# A nanobody against an ArnR1-like winged helix-turn-helix protein

## The starting design

The starting design was a 124-residue nanobody (VHH) set against an ArnR1-like winged helix-turn-helix domain-containing protein from a Chlamydiota bacterium. All structures and binding outcomes here were predicted by a model, and none was measured experimentally.

Target sequence: MSQRKKSKEELYLLKLFKLSKSSAMDRYKLGNALGYHTKSVDTIVQTLTKNNFLKKDGDEVYLTELGLSLARSLLHD

Starting nanobody: QVQLVESGGGLVQAGGSLRLSCAASRRTSSIYFMAWFRQAPGKEREFVAKIEWNRGTTTYGDSVKGRFTISRDKGKNTVYLQMDSLKPEDTAVYYCAAVTLRTSSGTFYYNAYWGQGTQVTVSS

This is the structural model for those sequences.
């Protein structure tokens, strides 16, 4: 099966999954690990939160159960 | 957009069985996976089961492995949850979720849709 190119949102979500699974992580430290500037991180977090893949806790973010489910599917896709 | 209609909830005695259904009312090939979650009073929403739409690969939460079976009928855009050996601890509102994936000009877009929930009550 051919593998498609992943979006910034997918890469952000997968990086969070790989680094912390369900634990919270600072959203901008995570973005820095991917080379994303603050504005891009804000947009990515807003999109993922709107769909309930992430939740915010101050400057930190963590995967919801639905977000974990998406991350697992993306790894095996 | 995708609308999810859940059915099959109810009251059942411990040790019994129940089958939940969730139909996606919009006809689309963009479903990436469907899943069941549950929420008991005073508890956080818990993952129950997931099925990848095209591959059919299934994943289960630890508390339900061996007792629950997720399946799908792609022709009816419907996911099922067969719940066997039910325990009082399985009492919760069960929610169906669908995650869609669409592409536009090489960009991938995800959307999540939730059903209204269906109550499952397991009495001793």
């Amino acid at each position: 099966m051919s593998q498609r190119k992943k979006s910034k949102e997918e890469l952000y979500l997968l990086k969070l999954f790989k680094l912390s699974k369900s634990s919270a992580m600072d959203r901008y430290k995570l973005g820095n690990a991917l080379g994303y500037h603050t504005k891009s991180v804000d947009t990515i977090v807003q999109t993922l939160t709107k769909n309930n893949f992430l939740k915010k806790d101050g400057d930190e973010v963590y995967l919801t159960e639905l977000g974990l489910s998406l991350a697992r599917s993306l790894l095996h896709d | 957009q995708v609308q999810l209609v859940e059915s099959g909830g109810g009251l059942v005695q411990a040790g019994g069985s129940l089958r939940l259904s969730c139909a996606a009312s919009r006809r689309t090939s963009s479903i990436y996976f469907m899943a069941w979650f549950r929420q008991a009073p005073g508890k956080e929403r818990e993952f129950v089961a997931k099925i990848e739409w095209n591959r059919g690969t299934t994943t289960y939460g630890d508390s339900v492995k061996g007792r629950f079976t997720i399946s799908r009928d792609k022709g009816k855009n419907t996911v099922y949850l067969q719940m066997d050996s039910l325990k009082p601890e399985d009492t919760a509102v069960y929610y169906c979720a669908a995650v869609t994936l669409r592409t536009s000009s090489g960009t991938f877009y995800y959307n999540a849709y939730w059903g209204q929930g269906t109550q499952v009550t397991v009495s001793s």

Numbering is sequential along each chain rather than by an antibody scheme, and all mutations were in the nanobody.

The nanobody lay along the target helix running through E65 to L74. Y32 and F33 of CDR1 packed against it, as did framework residues F37, F47 and W114. In CDR2, K50 and E52 hydrogen-bonded to target S73. CDR3 covered target F53 with V99, Y110 and A112, and reached target R4, E10 and N51.

## The rim and centre of the interface

Round 1 combined R55K in CDR2 with A112L in CDR3, and the modelled interaction became much weaker. R55 had hydrogen-bonded to the backbone of target H76, while A112 had nestled against target N51 and F53. The variant had no reliable pose. Leucine may have been too bulky, but the mutations could not be judged separately.

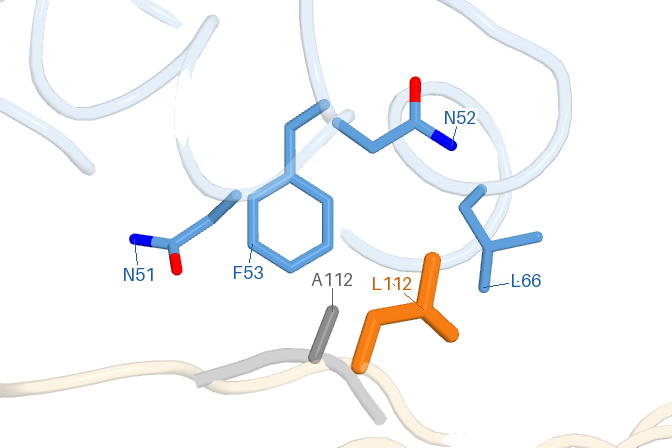
A112L beside target N51, N52, F53 and L66, with the old side chain gray, the new one orange and target residues blue. Dashes in these pictures mark polar contacts in a single prediction; the text follows the consensus of the predictions, so the two can differ.

With F33L/Y110F in round 2, the modelled interface deteriorated sharply. F33 had covered target L66, S69 and L70, and Y110 had hydrogen-bonded to target R4 and E10. The model could not place the variant with confidence, leaving it open whether the lost ring or the lost hydroxyl mattered more.

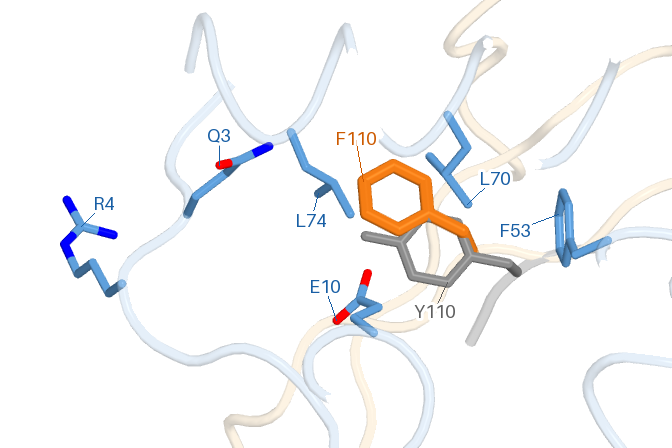
Y110F among target R4, E10, F53, L70 and L74.

Round 3 tested A112N alone, which gave a weaker modelled interaction. The asparagine hydrogen-bonded to the backbone of target N51 and touched target L66, but lost alanine's packing on N51 and F53. The site seemed to have little room for a larger side chain.

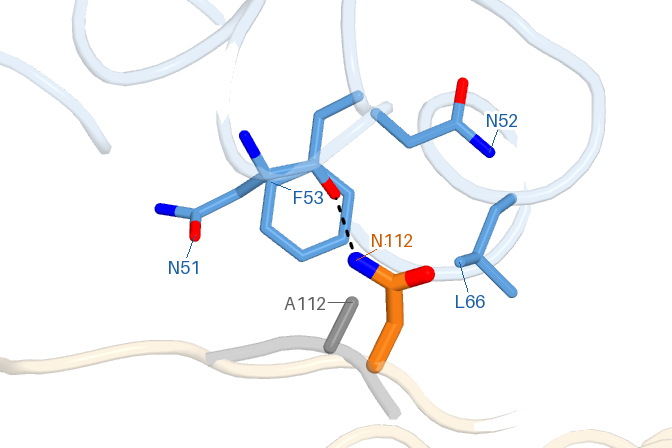
A112N near target N51, N52, F53 and L66.

## CDR1 and CDR2 along the target helix

In round 4, F33W made the modelled interaction far weaker. No dependable pose emerged. Tryptophan is aromatic too, so the spot over target L66, S69 and L70 probably called for a ring of phenylalanine's size and shape.

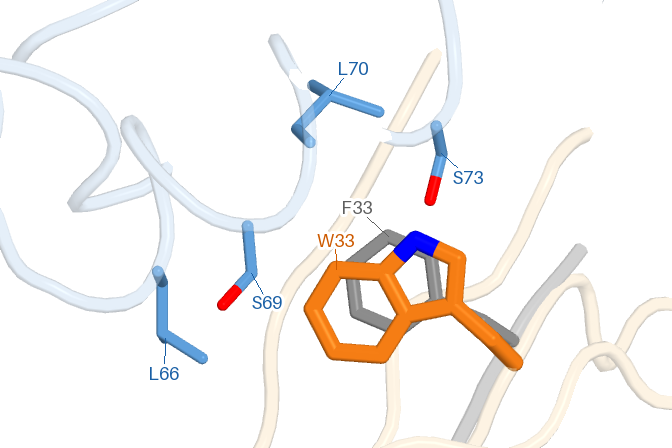
F33W against target L66, S69, L70 and S73.

Round 5 brought F33R and a large deterioration of the modelled interface. The binding position again became uncertain. A flexible, charged side chain was presumably a poor cover for the target's leucines.

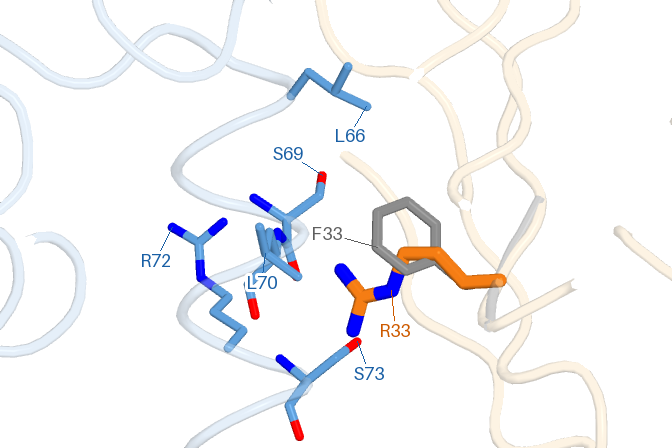
F33R, laid onto the earlier design's pose, near target L66, S69, L70, R72 and S73.

F33G/V99Y, in round 6, left the modelled interaction much weaker. Glycine removed the CDR1 ring, and tyrosine added bulk where V99 of CDR3 had fitted against target F53 and L66. Either could explain why the model found no convincing arrangement.

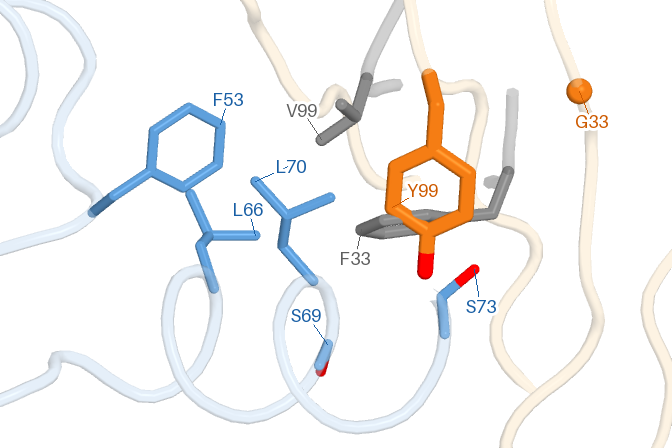
F33G/V99Y with target F53, L66, S69, L70 and S73.

Round 7 introduced Y32H, and the modelled interface deteriorated. Y32 had lain across target L70, S73, L74 and D77, hydrogen-bonding to D77 and the S73 backbone. The variant could not be placed reliably, perhaps because histidine is shorter and less hydrophobic.

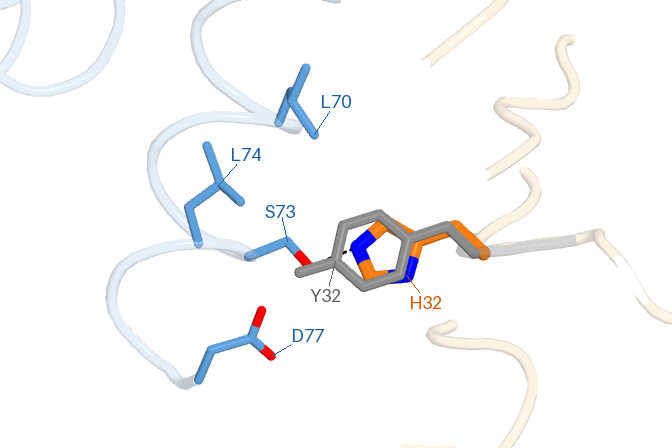
Y32H beside target L70, S73, L74 and D77.

For K50R/N111P in round 8, the modelled interaction was weaker. Arginine still hydrogen-bonded to target S69 but lost lysine's bond to target S73, as did the neighbouring E52. In CDR3, proline only grazed target N51, like the asparagine before it, and Y110 lost its backbone bond to N51. Either mutation may have disturbed these polar contacts.

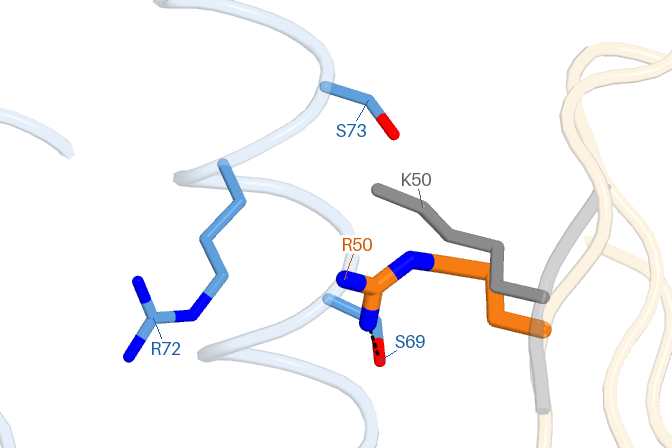
K50R near target S69, R72 and S73.

In round 9, Y32E caused a steep deterioration of the modelled interface. No trustworthy pose remained. Glutamate would have put a negative charge near target D77 while uncovering L70 and L74, which may explain why it fared worse than histidine.

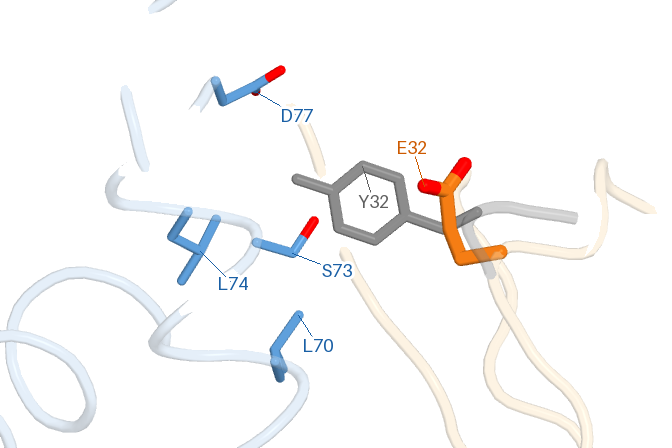
Y32E beside target L70, S73, L74 and D77.

Round 10 paired K50W with A112W, and the modelled interaction grew far weaker. Large rings replaced the lysine bonded to target S69 and S73 and the alanine against target F53. Crowding at either site could account for the lack of a settled pose. The starting nanobody remained the working design.

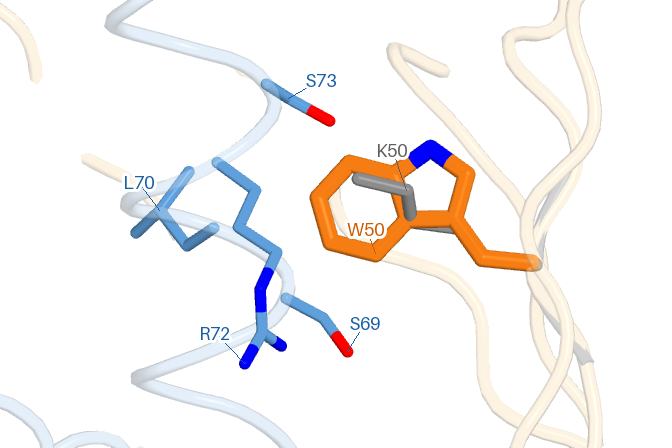
K50W, laid onto the earlier design's pose, near target S69, L70, R72 and S73.

## CDR3 and the target's N-terminal loop

With T107I/N111S in round 11, the modelled interface improved. T107 had made no lasting contact, whereas isoleucine packed on target K5 and S7. S111 only brushed target N51 and F53. F33 gained contact with target S73, although Y110 lost hydrogen bonds to target E10 and N51. The added nonpolar packing was a plausible cause, but neither mutation was tested alone. Both entered the working design.

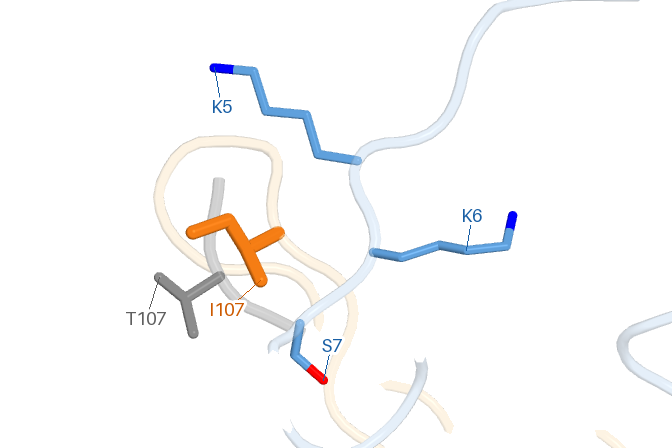
T107I next to target K5, K6 and S7.

Round 12 added R55S/F108R, and the modelled interaction became stronger. R55 had by then been only skimming target H76 and D77, so serine gave up little. R108 kept phenylalanine's packing on target R4 and formed a salt bridge with target D77. That attraction may have offset the like charge of R4, though the serine could also have contributed. Both mutations were carried forward.

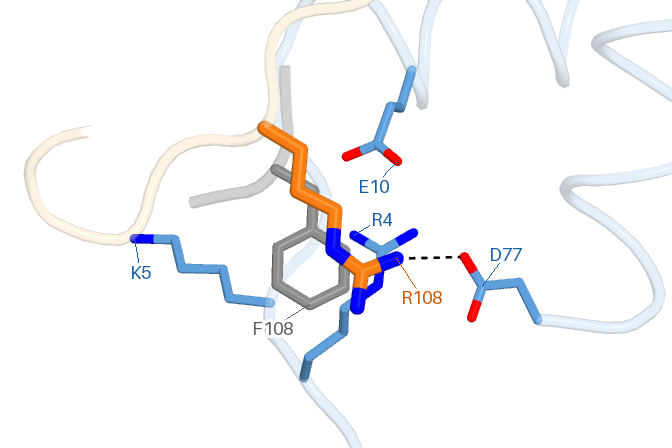
F108R among target R4, K5, E10 and D77.

## The helix face and its surroundings

F33S/K50S, in round 13, made the modelled interface deteriorate greatly. S33 made no consistent contact, and S50 hardly reached target S69, losing lysine's hydrogen bonds. Y32 also slipped off target L74, and V99 off target L66. The serines were apparently too short to hold the helix.

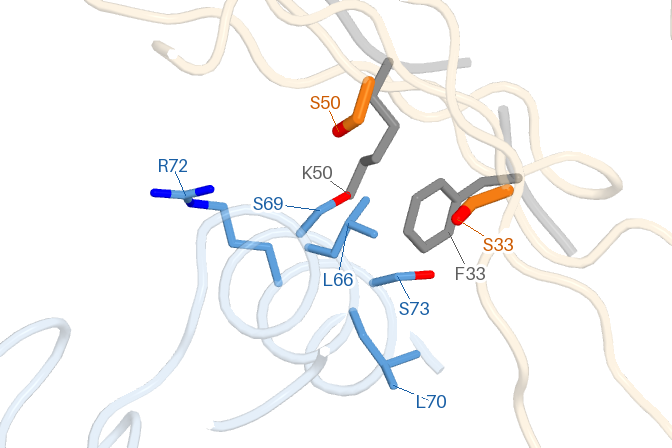
F33S/K50S facing target L66, S69, L70, R72 and S73.

In round 14, K50I/A97G gave a much weaker modelled interaction. Isoleucine touched target S69 but has no side-chain donor for S69 or S73, and E52 lost its bond to S73 too. In CDR3, glycine removed alanine's faint contact with target L66. The lost polar network seemed the likelier cause, though it was not isolated.

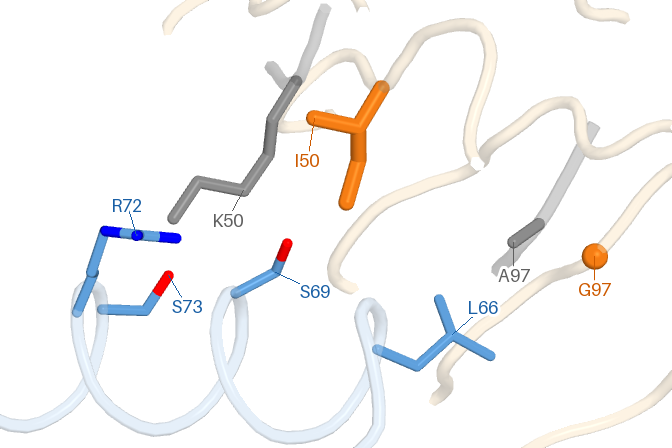
K50I/A97G with target L66, S69, R72 and S73.

Round 15 combined F33E with Y110F, and the modelled interface deteriorated severely. E33 hydrogen-bonded to target S69 and S73 but abandoned the packing on L66 and L70. F110 kept tyrosine's packing without its hydrogen bond to target E10, which had reappeared in the working design. Given the earlier results at position 33, the uncovered leucines were the main suspect.

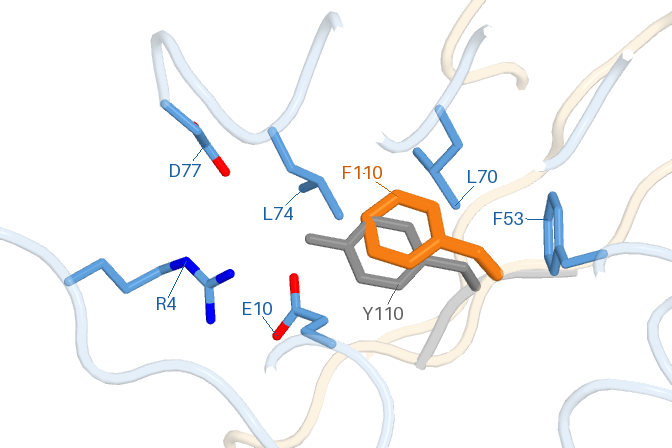
Y110F among target R4, E10, F53, L70, L74 and D77.

The mutations in round 16 were Y32N/R108K, and the modelled interaction was far weaker. The pose was too uncertain to read contacts from. Asparagine removed the ring over target L70 and L74, while lysine kept the charge, though not the shape, of the arginine paired with target D77. Losing Y32 may have been enough, as in earlier rounds.

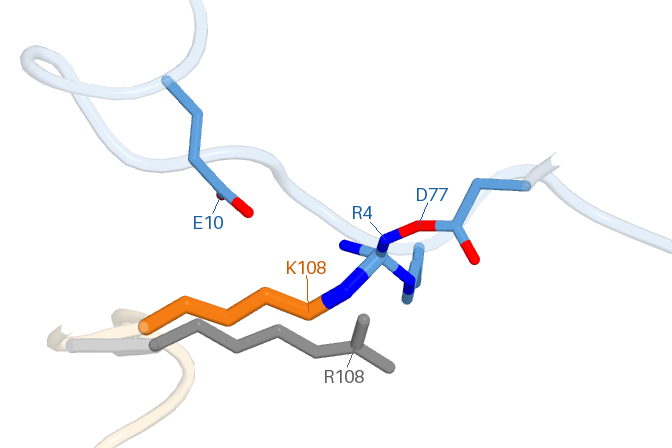
R108K near target R4, E10 and D77.

## CDR3 around target N51 and F53

Round 17 tested A112G, and the modelled interaction got stronger. Alanine's packing on target F53 gave way to hydrogen bonds from the glycine backbone to target N51 and N52. S111 also bonded to N51, W114 packed on N52, and A97 on target L66. Removing the methyl group probably let the loop settle closer, consistent with the poorer showing of larger residues here. G112 joined the working design.

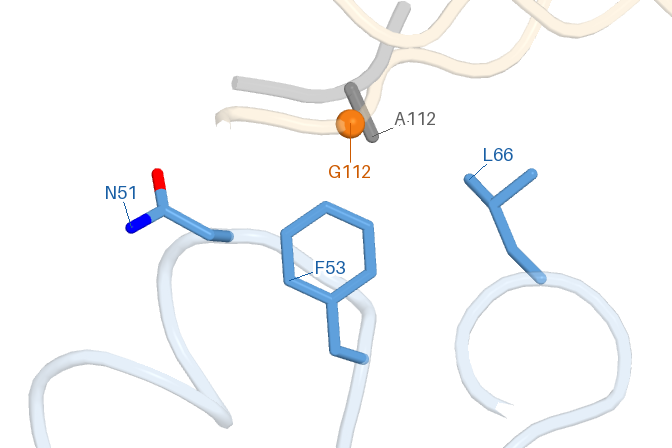
A112G beside target N51, F53 and L66.

In round 18, Y110E led to a large deterioration of the modelled interface. Glutamate still touched target F53 and L70 but lost L74 and sat close to the like-charged target E10. I107 also lost target K5. Charge repulsion and reduced hydrophobic cover probably both contributed.

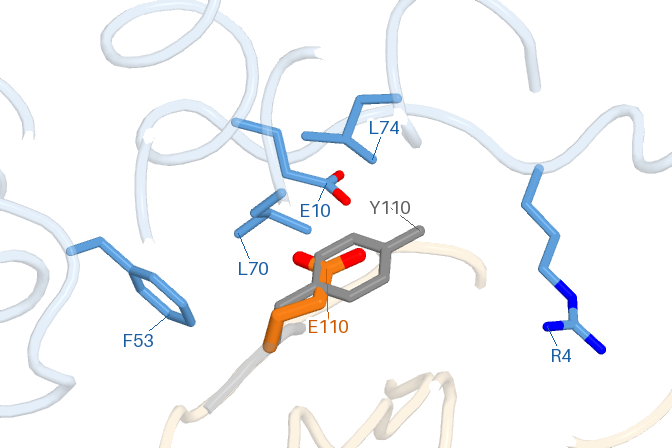
Y110E among target R4, E10, F53, L70 and L74.

## The resulting interface

The best design came from round 17 and carried R55S/T107I/F108R/N111S/A112G. Its modelled interaction was much stronger than the starting design's, and its interface was predicted with confidence.

Final nanobody: QVQLVESGGGLVQAGGSLRLSCAASRRTSSIYFMAWFRQAPGKEREFVAKIEWNSGTTTYGDSVKGRFTISRDKGKNTVYLQMDSLKPEDTAVYYCAAVTLRTSSGIRYYSGYWGQGTQVTVSS

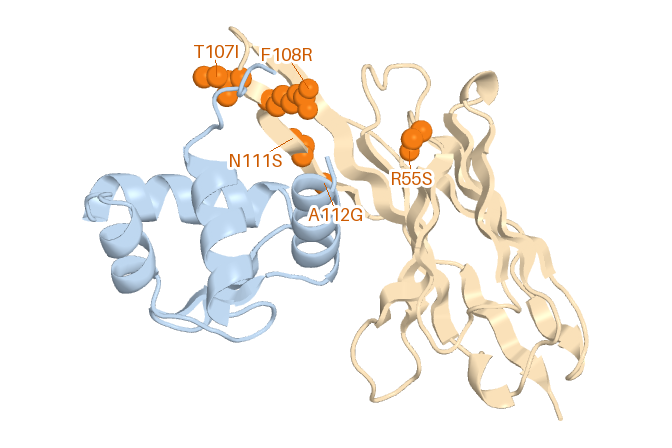
The whole final complex, with the target pale blue, the nanobody pale orange and side chains that differ from the start as orange spheres.

## What the target wants from a binder

The predictions favored aromatic cover for the target's hydrophobic patch of F53, L66, L70 and L74, supplied by nanobody Y32, F33 and Y110, with V99 alongside. They also favored K50 and E52 as hydrogen-bond partners for target S73, although K50 was only changed in pairs and E52 never was.

In CDR3, they favored glycine at 112, bringing the backbone against target N51 and N52. I107 with S111, and R108 with S55, were favored as pairs. The R108 salt bridge to target D77 did not persist in the final model, so it remained a tentative explanation.

The predictions argued against acidic residues at 32 or 110, near target D77 and E10, against bulk at 112, and against replacing F33, even with a larger aromatic ring.